The starting design is a 93-residue minibinder directed at a TAL effector repeat-containing protein from Xanthomonas.

Target: MVAIACNNGGKQALETVQRLLPVLCQAHGLTPAQVVAIASHDGGKQALETVQRLLPVLCQAHGLTPDQVVAIASHDGGKQALETVQRLLPVLCQAHGLTPA

Starting design: SRKEFIRVLEEIKEDIKNVPLSKKDKRELERAFRRLMREAKNKKSSKSVIIIALGRVARATLSIFLKPKNKPNAGKLDRILQKLERLLQILNN

Predicted starting complex, target first:
Amino acid sequence: MVAIACNNGGKQALETVQRLLPVLCQAHGLTPAQVVAIASHDGGKQALETVQRLLPVLCQAHGLTPDQVVAIASHDGGKQALETVQRLLPVLCQAHGLTPA
Amino acid sequence: SRKEFIRVLEEIKEDIKNVPLSKKDKRELERAFRRLMREAKNKKSSKSVIIIALGRVARATLSIFLKPKNKPNAGKLDRILQKLERLLQILNN
């Protein structure tokens, strides 16, 4: 929790963790530690919300694992990275698409 | 336009040069990128061939991005991914 509070937008990130933790953990199978890791960067609120929105399509349509989605999300600008990967899916998913771990 | 596409490719070339990757990762990414640059400059290359080459650079970049050792490079690798998306937008216009 300290890492979340020390980042820009830390109050918004803490509130977003409280709101999204149940759905990210129960419906999407993330651990609380993974949710905190996503939240612990600048723009953590936006990254968490983007993970909630994009995790199904990235995992189902493309074969990324939840751990890989978390890795993409867990940086400053994680929302943008997730959206960029989602928009590149057509070229990533051709006959030579990503292989699941 | 073709001029804009080449300009973005030159930006990506510089970005790849400046990201501190392992020798193996840099060789892999540079090899994929050289193929894309070659196809983009070849007037006979189809859009489909260029899209395939673009996808290979995107896949190599994402694979490198996902390695834990490259966490410090996340910002630079994300900029490369964004410019690859820009290239795709240009091709689809």

All structures and outcomes here are computed, and none has been measured.

The binder sits on the target through helices 3 and 4. Its L62, F65 and L66 gather around target I72, while R59 reaches the target loop at H96 to L98. Helix 4 runs from target H75 past A81 and L88 to V91. Swaps are always in the binder, and each design is compared with the reference, the best so far.

## Design 1

I51 grazes target V91 and Q94, and F65 packs against target I72 and H75. What follows from I to Y at position 51 and F to W at position 65?

Result: Predicted binding is about the same. Y51 rests on target Q94, and W65 trades target I72 for A81, so the changes may offset each other.

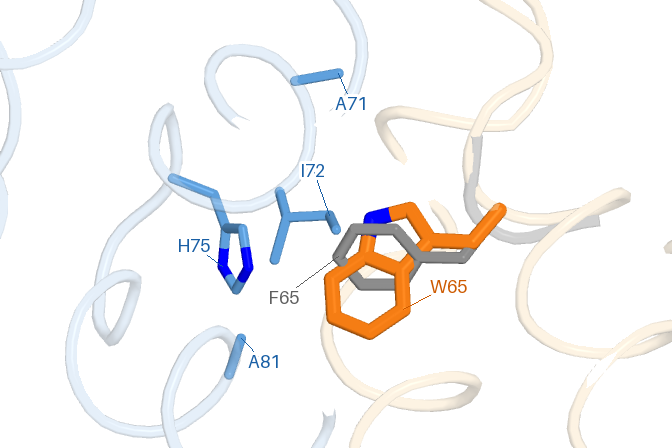
F to W at position 65, with the old side chain gray, the new one orange and target A71, I72, H75 and A81 blue. Throughout, dashed lines are the polar contacts of just the one model drawn; only those that persist from model to model count as bonds in the text.

## Design 2

What does I to V at position 51 do to that light contact with target V91 and Q94?

Result: The prediction hardly moves. Valine brushes the same residues, suggesting that the lost carbon contributes little.

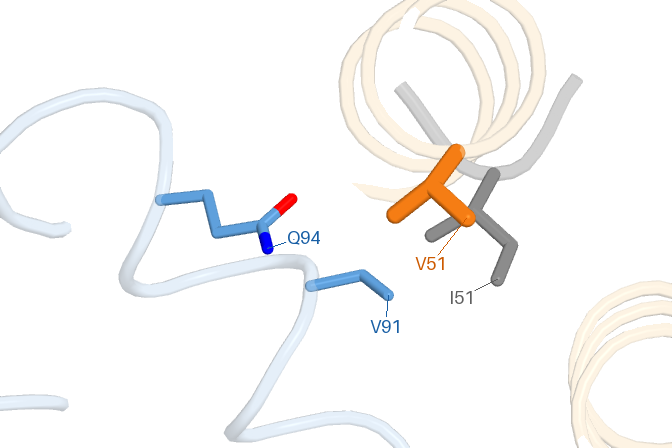
I to V at position 51, beside target V91 and Q94.

## Design 3

L81, in helix 4, lies against target L88. How does L to Q at position 81 fare?

Result: A large predicted loss, with no reliable placement of the binder. A polar amide probably suits this greasy contact poorly.

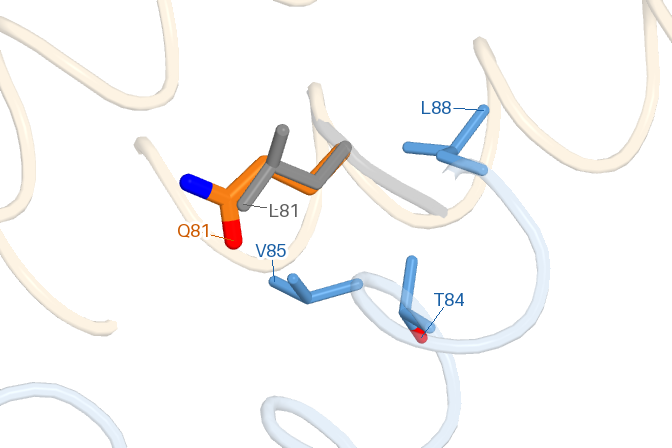
L to Q at position 81, overlaid on the earlier pose, with target T84, V85 and L88.

## Design 4

E85 touches target R87 and L88, forming a salt bridge with the arginine. What happens with E to A at position 85?

Result: Predicted binding is stronger, and this becomes the reference. Alanine touches both residues without the bridge, and binder A58 now meets target L88. A small nonpolar group may let the helices settle closer.

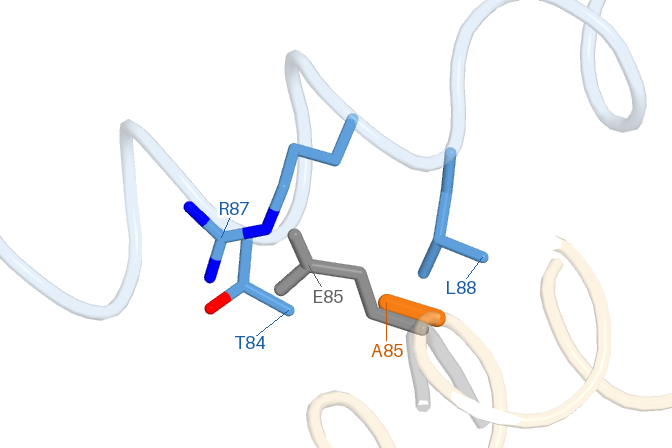
E to A at position 85, near target T84, R87 and L88.

## Design 5

In helix 3, L54 skims target V91 and R56 skims target H96. What of L to F at position 54 with R to E at position 56?

Result: Predicted binding is far weaker, and the binder's position becomes uncertain. Such faint original contacts do not explain this, and either swap could be responsible.

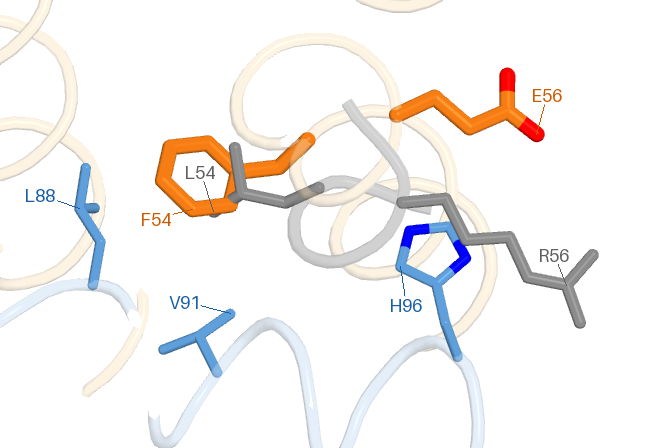
L to F at position 54 and R to E at position 56, with target L88, V91 and H96.

## Design 6

F65 lies against target I72 and H75. Does F to Y at position 65 matter?

Result: It brings a predicted loss, although tyrosine keeps both partners. The added hydroxyl may be costly to bury.

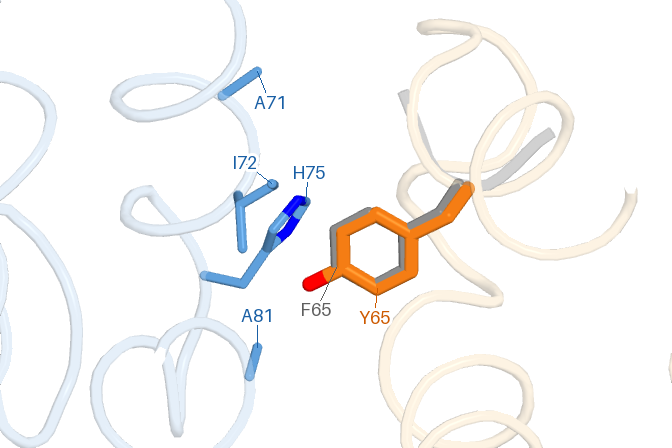
F to Y at position 65, among target A71, I72, H75 and A81.

## Design 7

I51 just reaches target V91 and Q94, while I52 has no lasting partner. What comes of I to K at position 51 and I to R at position 52?

Result: A predicted gain, and both swaps enter the reference. K51 packs against target V91 and R52 grazes Q94. Long, charged side chains may suit this exposed edge, though their shares cannot be separated.

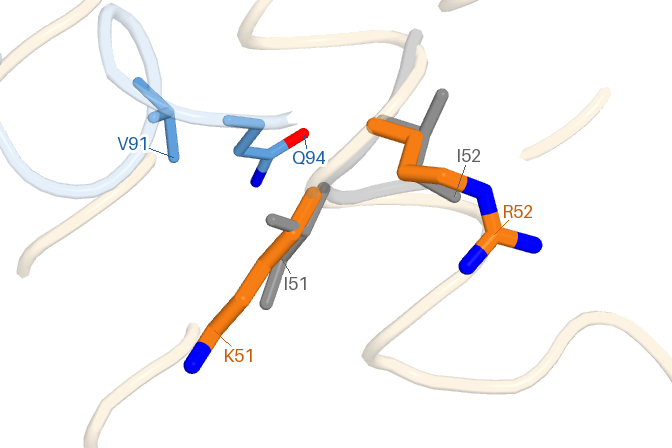
I to K at position 51 and I to R at position 52, beside target V91 and Q94.

## Design 8

S63, in helix 3, makes no consistent target contact. What about S to D at position 63?

Result: Predicted binding is essentially unchanged, so the reference stays. Aspartate finds no partner either, though binder L62 loses target V85.

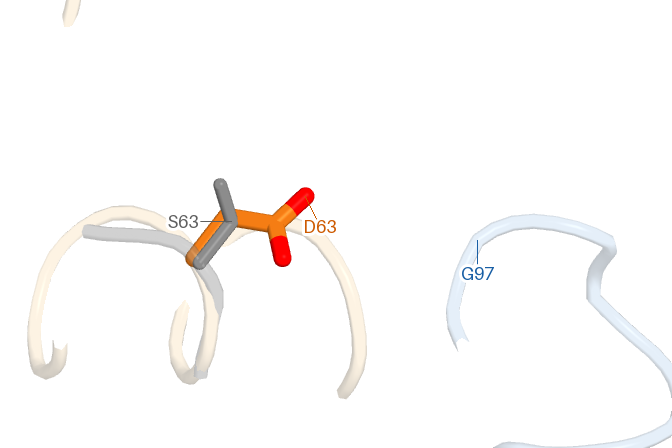
S to D at position 63, with target G97.

## Design 9

R59 rests on target L98, and A85 on target R87 and L88. How do R to K at position 59 and A to F at position 85 fare?

Result: The pair weakens predicted binding. K59 adds a hydrogen bond to the backbone of target A95 and F85 keeps alanine's partners, but binder A58 and L84 lose target L88. The ring may wedge the surfaces apart, though it is not tested alone.

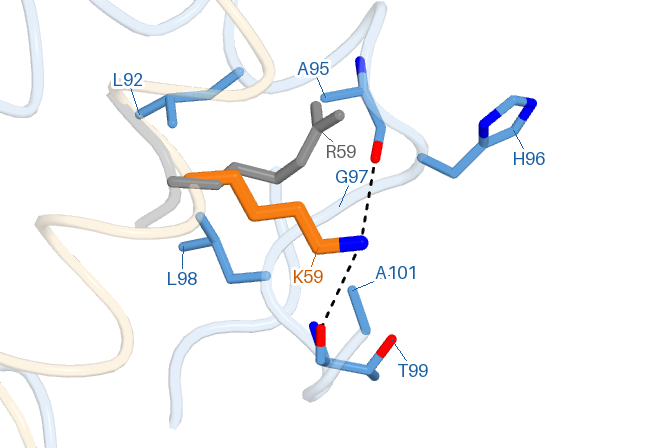
R to K at position 59, near target A95, H96 and L98.

## Design 10

Q82 hydrogen-bonds to target Q80, and binder L88 touches target V91. What follows Q to E at position 82 and L to I at position 88?

Result: The predicted loss is large. E82 only brushes target T84 and R87. I88 meets target L88 and V91, but binder A58 and L84 lose leucine contacts. Either the new charge or the altered branching could disturb the fit.

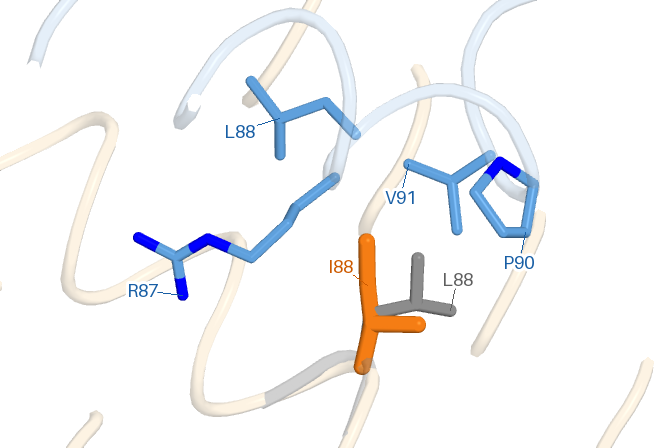
L to I at position 88, with target R87, L88 and V91.

## Design 11

I6 in helix 1 and F33 in helix 2 have no steady target partners, while D78 touches target A81. What happens with I to F at position 6, F to L at position 33 and D to T at position 78?

Result: Predicted binding strengthens, and the reference takes all three. Only T78 touches the target, still at A81, and binder Q82 gives up target Q80. Removing a charge beside alanine may help, but so might repacking within the binder.

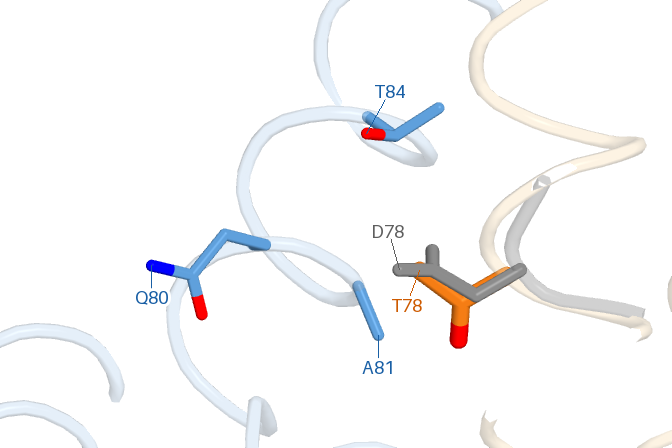
D to T at position 78, near target Q80, A81 and T84.

## Design 12

L62 contacts target I72, V85 and L98; L66 contacts target Q68; and L81 contacts target L88. What of L to Y at position 62, L to Q at position 66 and L to M at position 81?

Result: Predicted binding is much weaker. Y62 loses target L98, Q66 makes only glancing contacts, and M81 keeps target L88. Added polarity near target I72 is one possible cause.

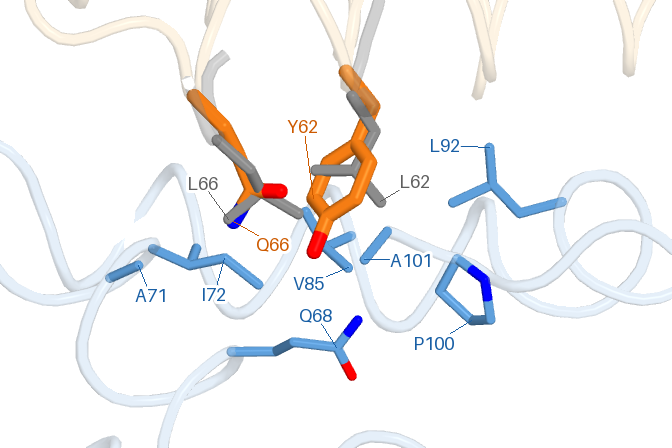
L to Y at position 62 and L to Q at position 66, with target Q68, I72 and V85.

## Design 13

K51 grazes target V91 and Q94, R59 touches target L98, and F65 meets target I72 and H75. How do K to I at position 51, R to Y at position 59 and F to K at position 65 fare?

Result: Together they give a large predicted loss. I51 stays peripheral, and Y59 shifts to target L92 and H96. K65 hydrogen-bonds to target H75 but leaves I72, while binder K71 loses target S74 and H75. The missing ring plausibly contributes.

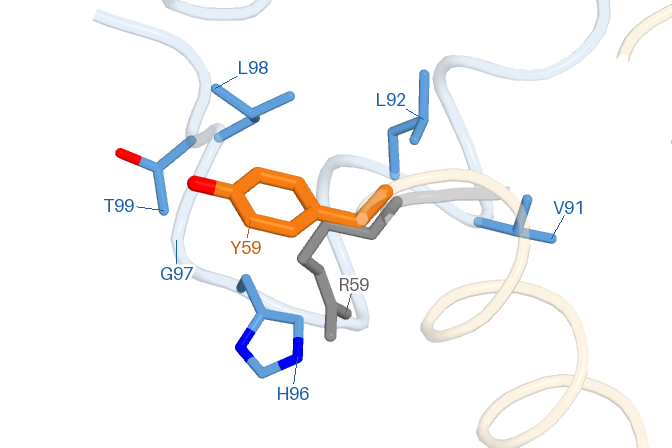
R to Y at position 59, near target L92, H96 and L98.

## Design 14

R52 now packs against target Q94. What does R to Q at position 52 do?

Result: There is little predicted change, and arginine stays. Glutamine only skims target Q94, so neither close packing nor positive charge seems essential here.

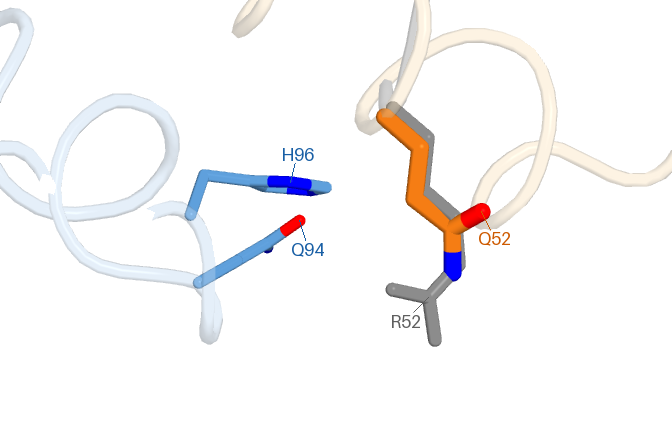
R to Q at position 52, beside target Q94 and H96.

## Design 15

G55 lightly touches target V91, and binder L88 packs against target L88 and V91. What comes of G to A at position 55 and L to F at position 88?

Result: Predicted binding falls sharply. A55 brushes target L92 and F88 keeps its partners, but binder A58 loses target L88, and L62 loses target I72 and V85. The extra bulk may lift helix 3 away.

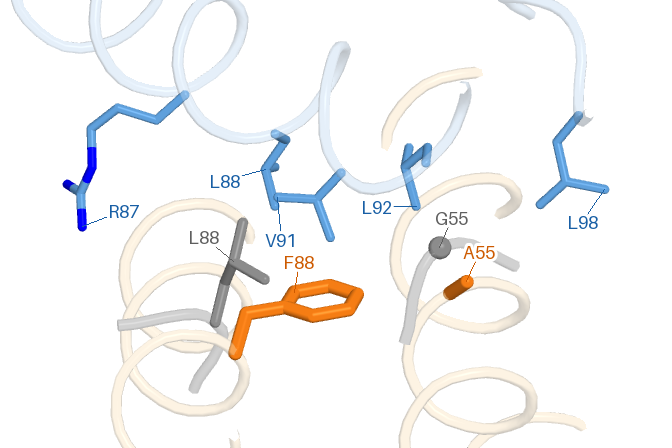
L to F at position 88 and G to A at position 55, with target L88, V91 and L92.

## Design 16

K51 skims target V91 and Q94, L62 meets target I72, V85 and L98, and L84 meets target L88. What follows K to E at position 51, L to F at position 62 and L to V at position 84?

Result: A predicted loss. E51 packs against target V91, and F62 exchanges target L98 for L64 and L92. V84 scarcely reaches target L88, and that looser packing may be part of the cost.

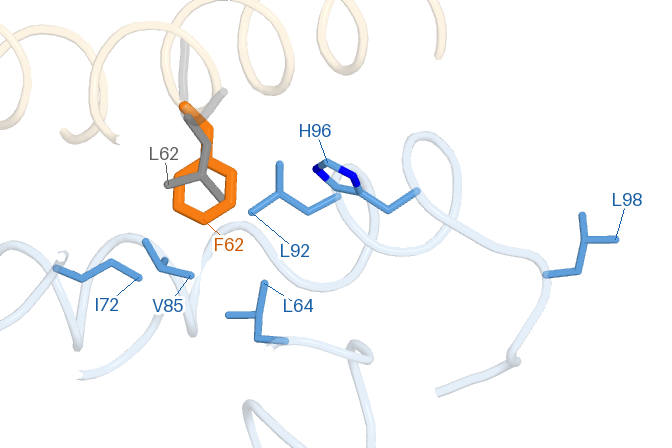
L to F at position 62, among target L64, I72, V85 and L92.

## Design 17

R52, L66 and L81 touch target Q94, Q68 and L88, respectively. What happens with R to E at position 52, L to D at position 66 and L to T at position 81?

Result: Predicted binding is far weaker. E52 loses contact, D66 hydrogen-bonds to target Q68, and T81 moves to target T84. Binder A58 and L62 also lose partners, although L62 gains target L92. The hydrogen bond probably cannot repay the lost nonpolar packing.

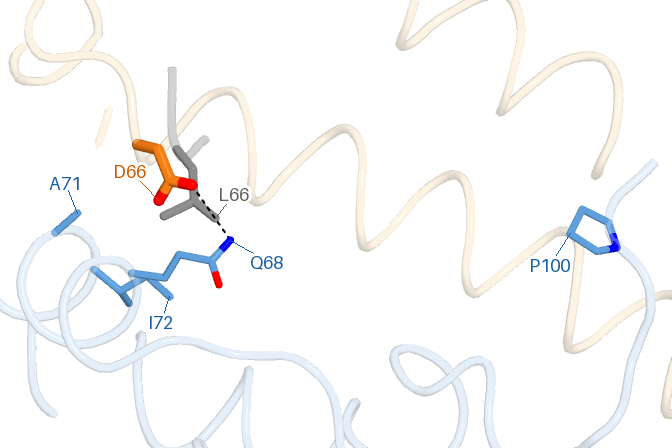
L to D at position 66, near target Q68, A71 and I72.

## The final design

Design 11 is the best overall, with a confidently modelled interface and far stronger predicted binding than the start. It carries F6, L33, K51, R52, T78 and A85.

Final sequence: SRKEFFRVLEEIKEDIKNVPLSKKDKRELERALRRLMREAKNKKSSKSVIKRALGRVARATLSIFLKPKNKPNAGKLTRILQKLARLLQILNN

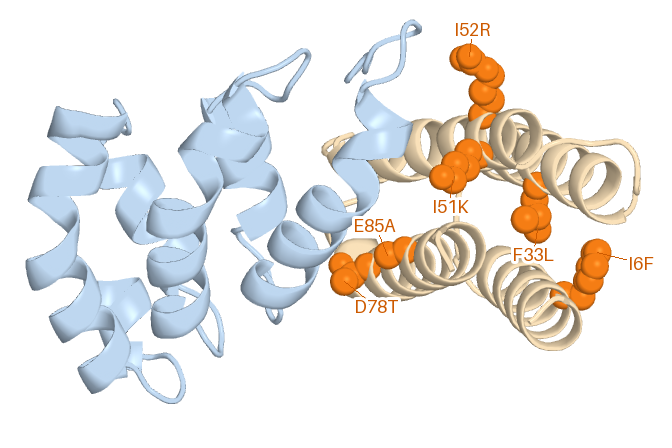
The final complex, with the target pale blue, the binder pale orange and side chains changed from the start as orange spheres.

## What the target wants

The predictions favor close nonpolar packing on target L88, V91 and L92, supplied by binder A58, L81, L84, A85 and L88. The clearest single-swap evidence supports leucine over glutamine at position 81 and alanine over glutamate at position 85.

Around target I72, they favor the binder's L62 and L66, and an aromatic ring without a hydroxyl at position 65. Binder K71 and A74 meet target H75, and R59 covers target L98. At the edges, K51 with R52 does well, and position 52 also accepts glutamine. T78 belongs to a favorable combination but is untested alone.

The predictions disfavor polar replacements for the interface leucines and added bulk at binder positions 55, 85 and 88, though most of that evidence comes from combined swaps. Designs that gain a hydrogen bond while losing nonpolar packing consistently show weaker predicted binding.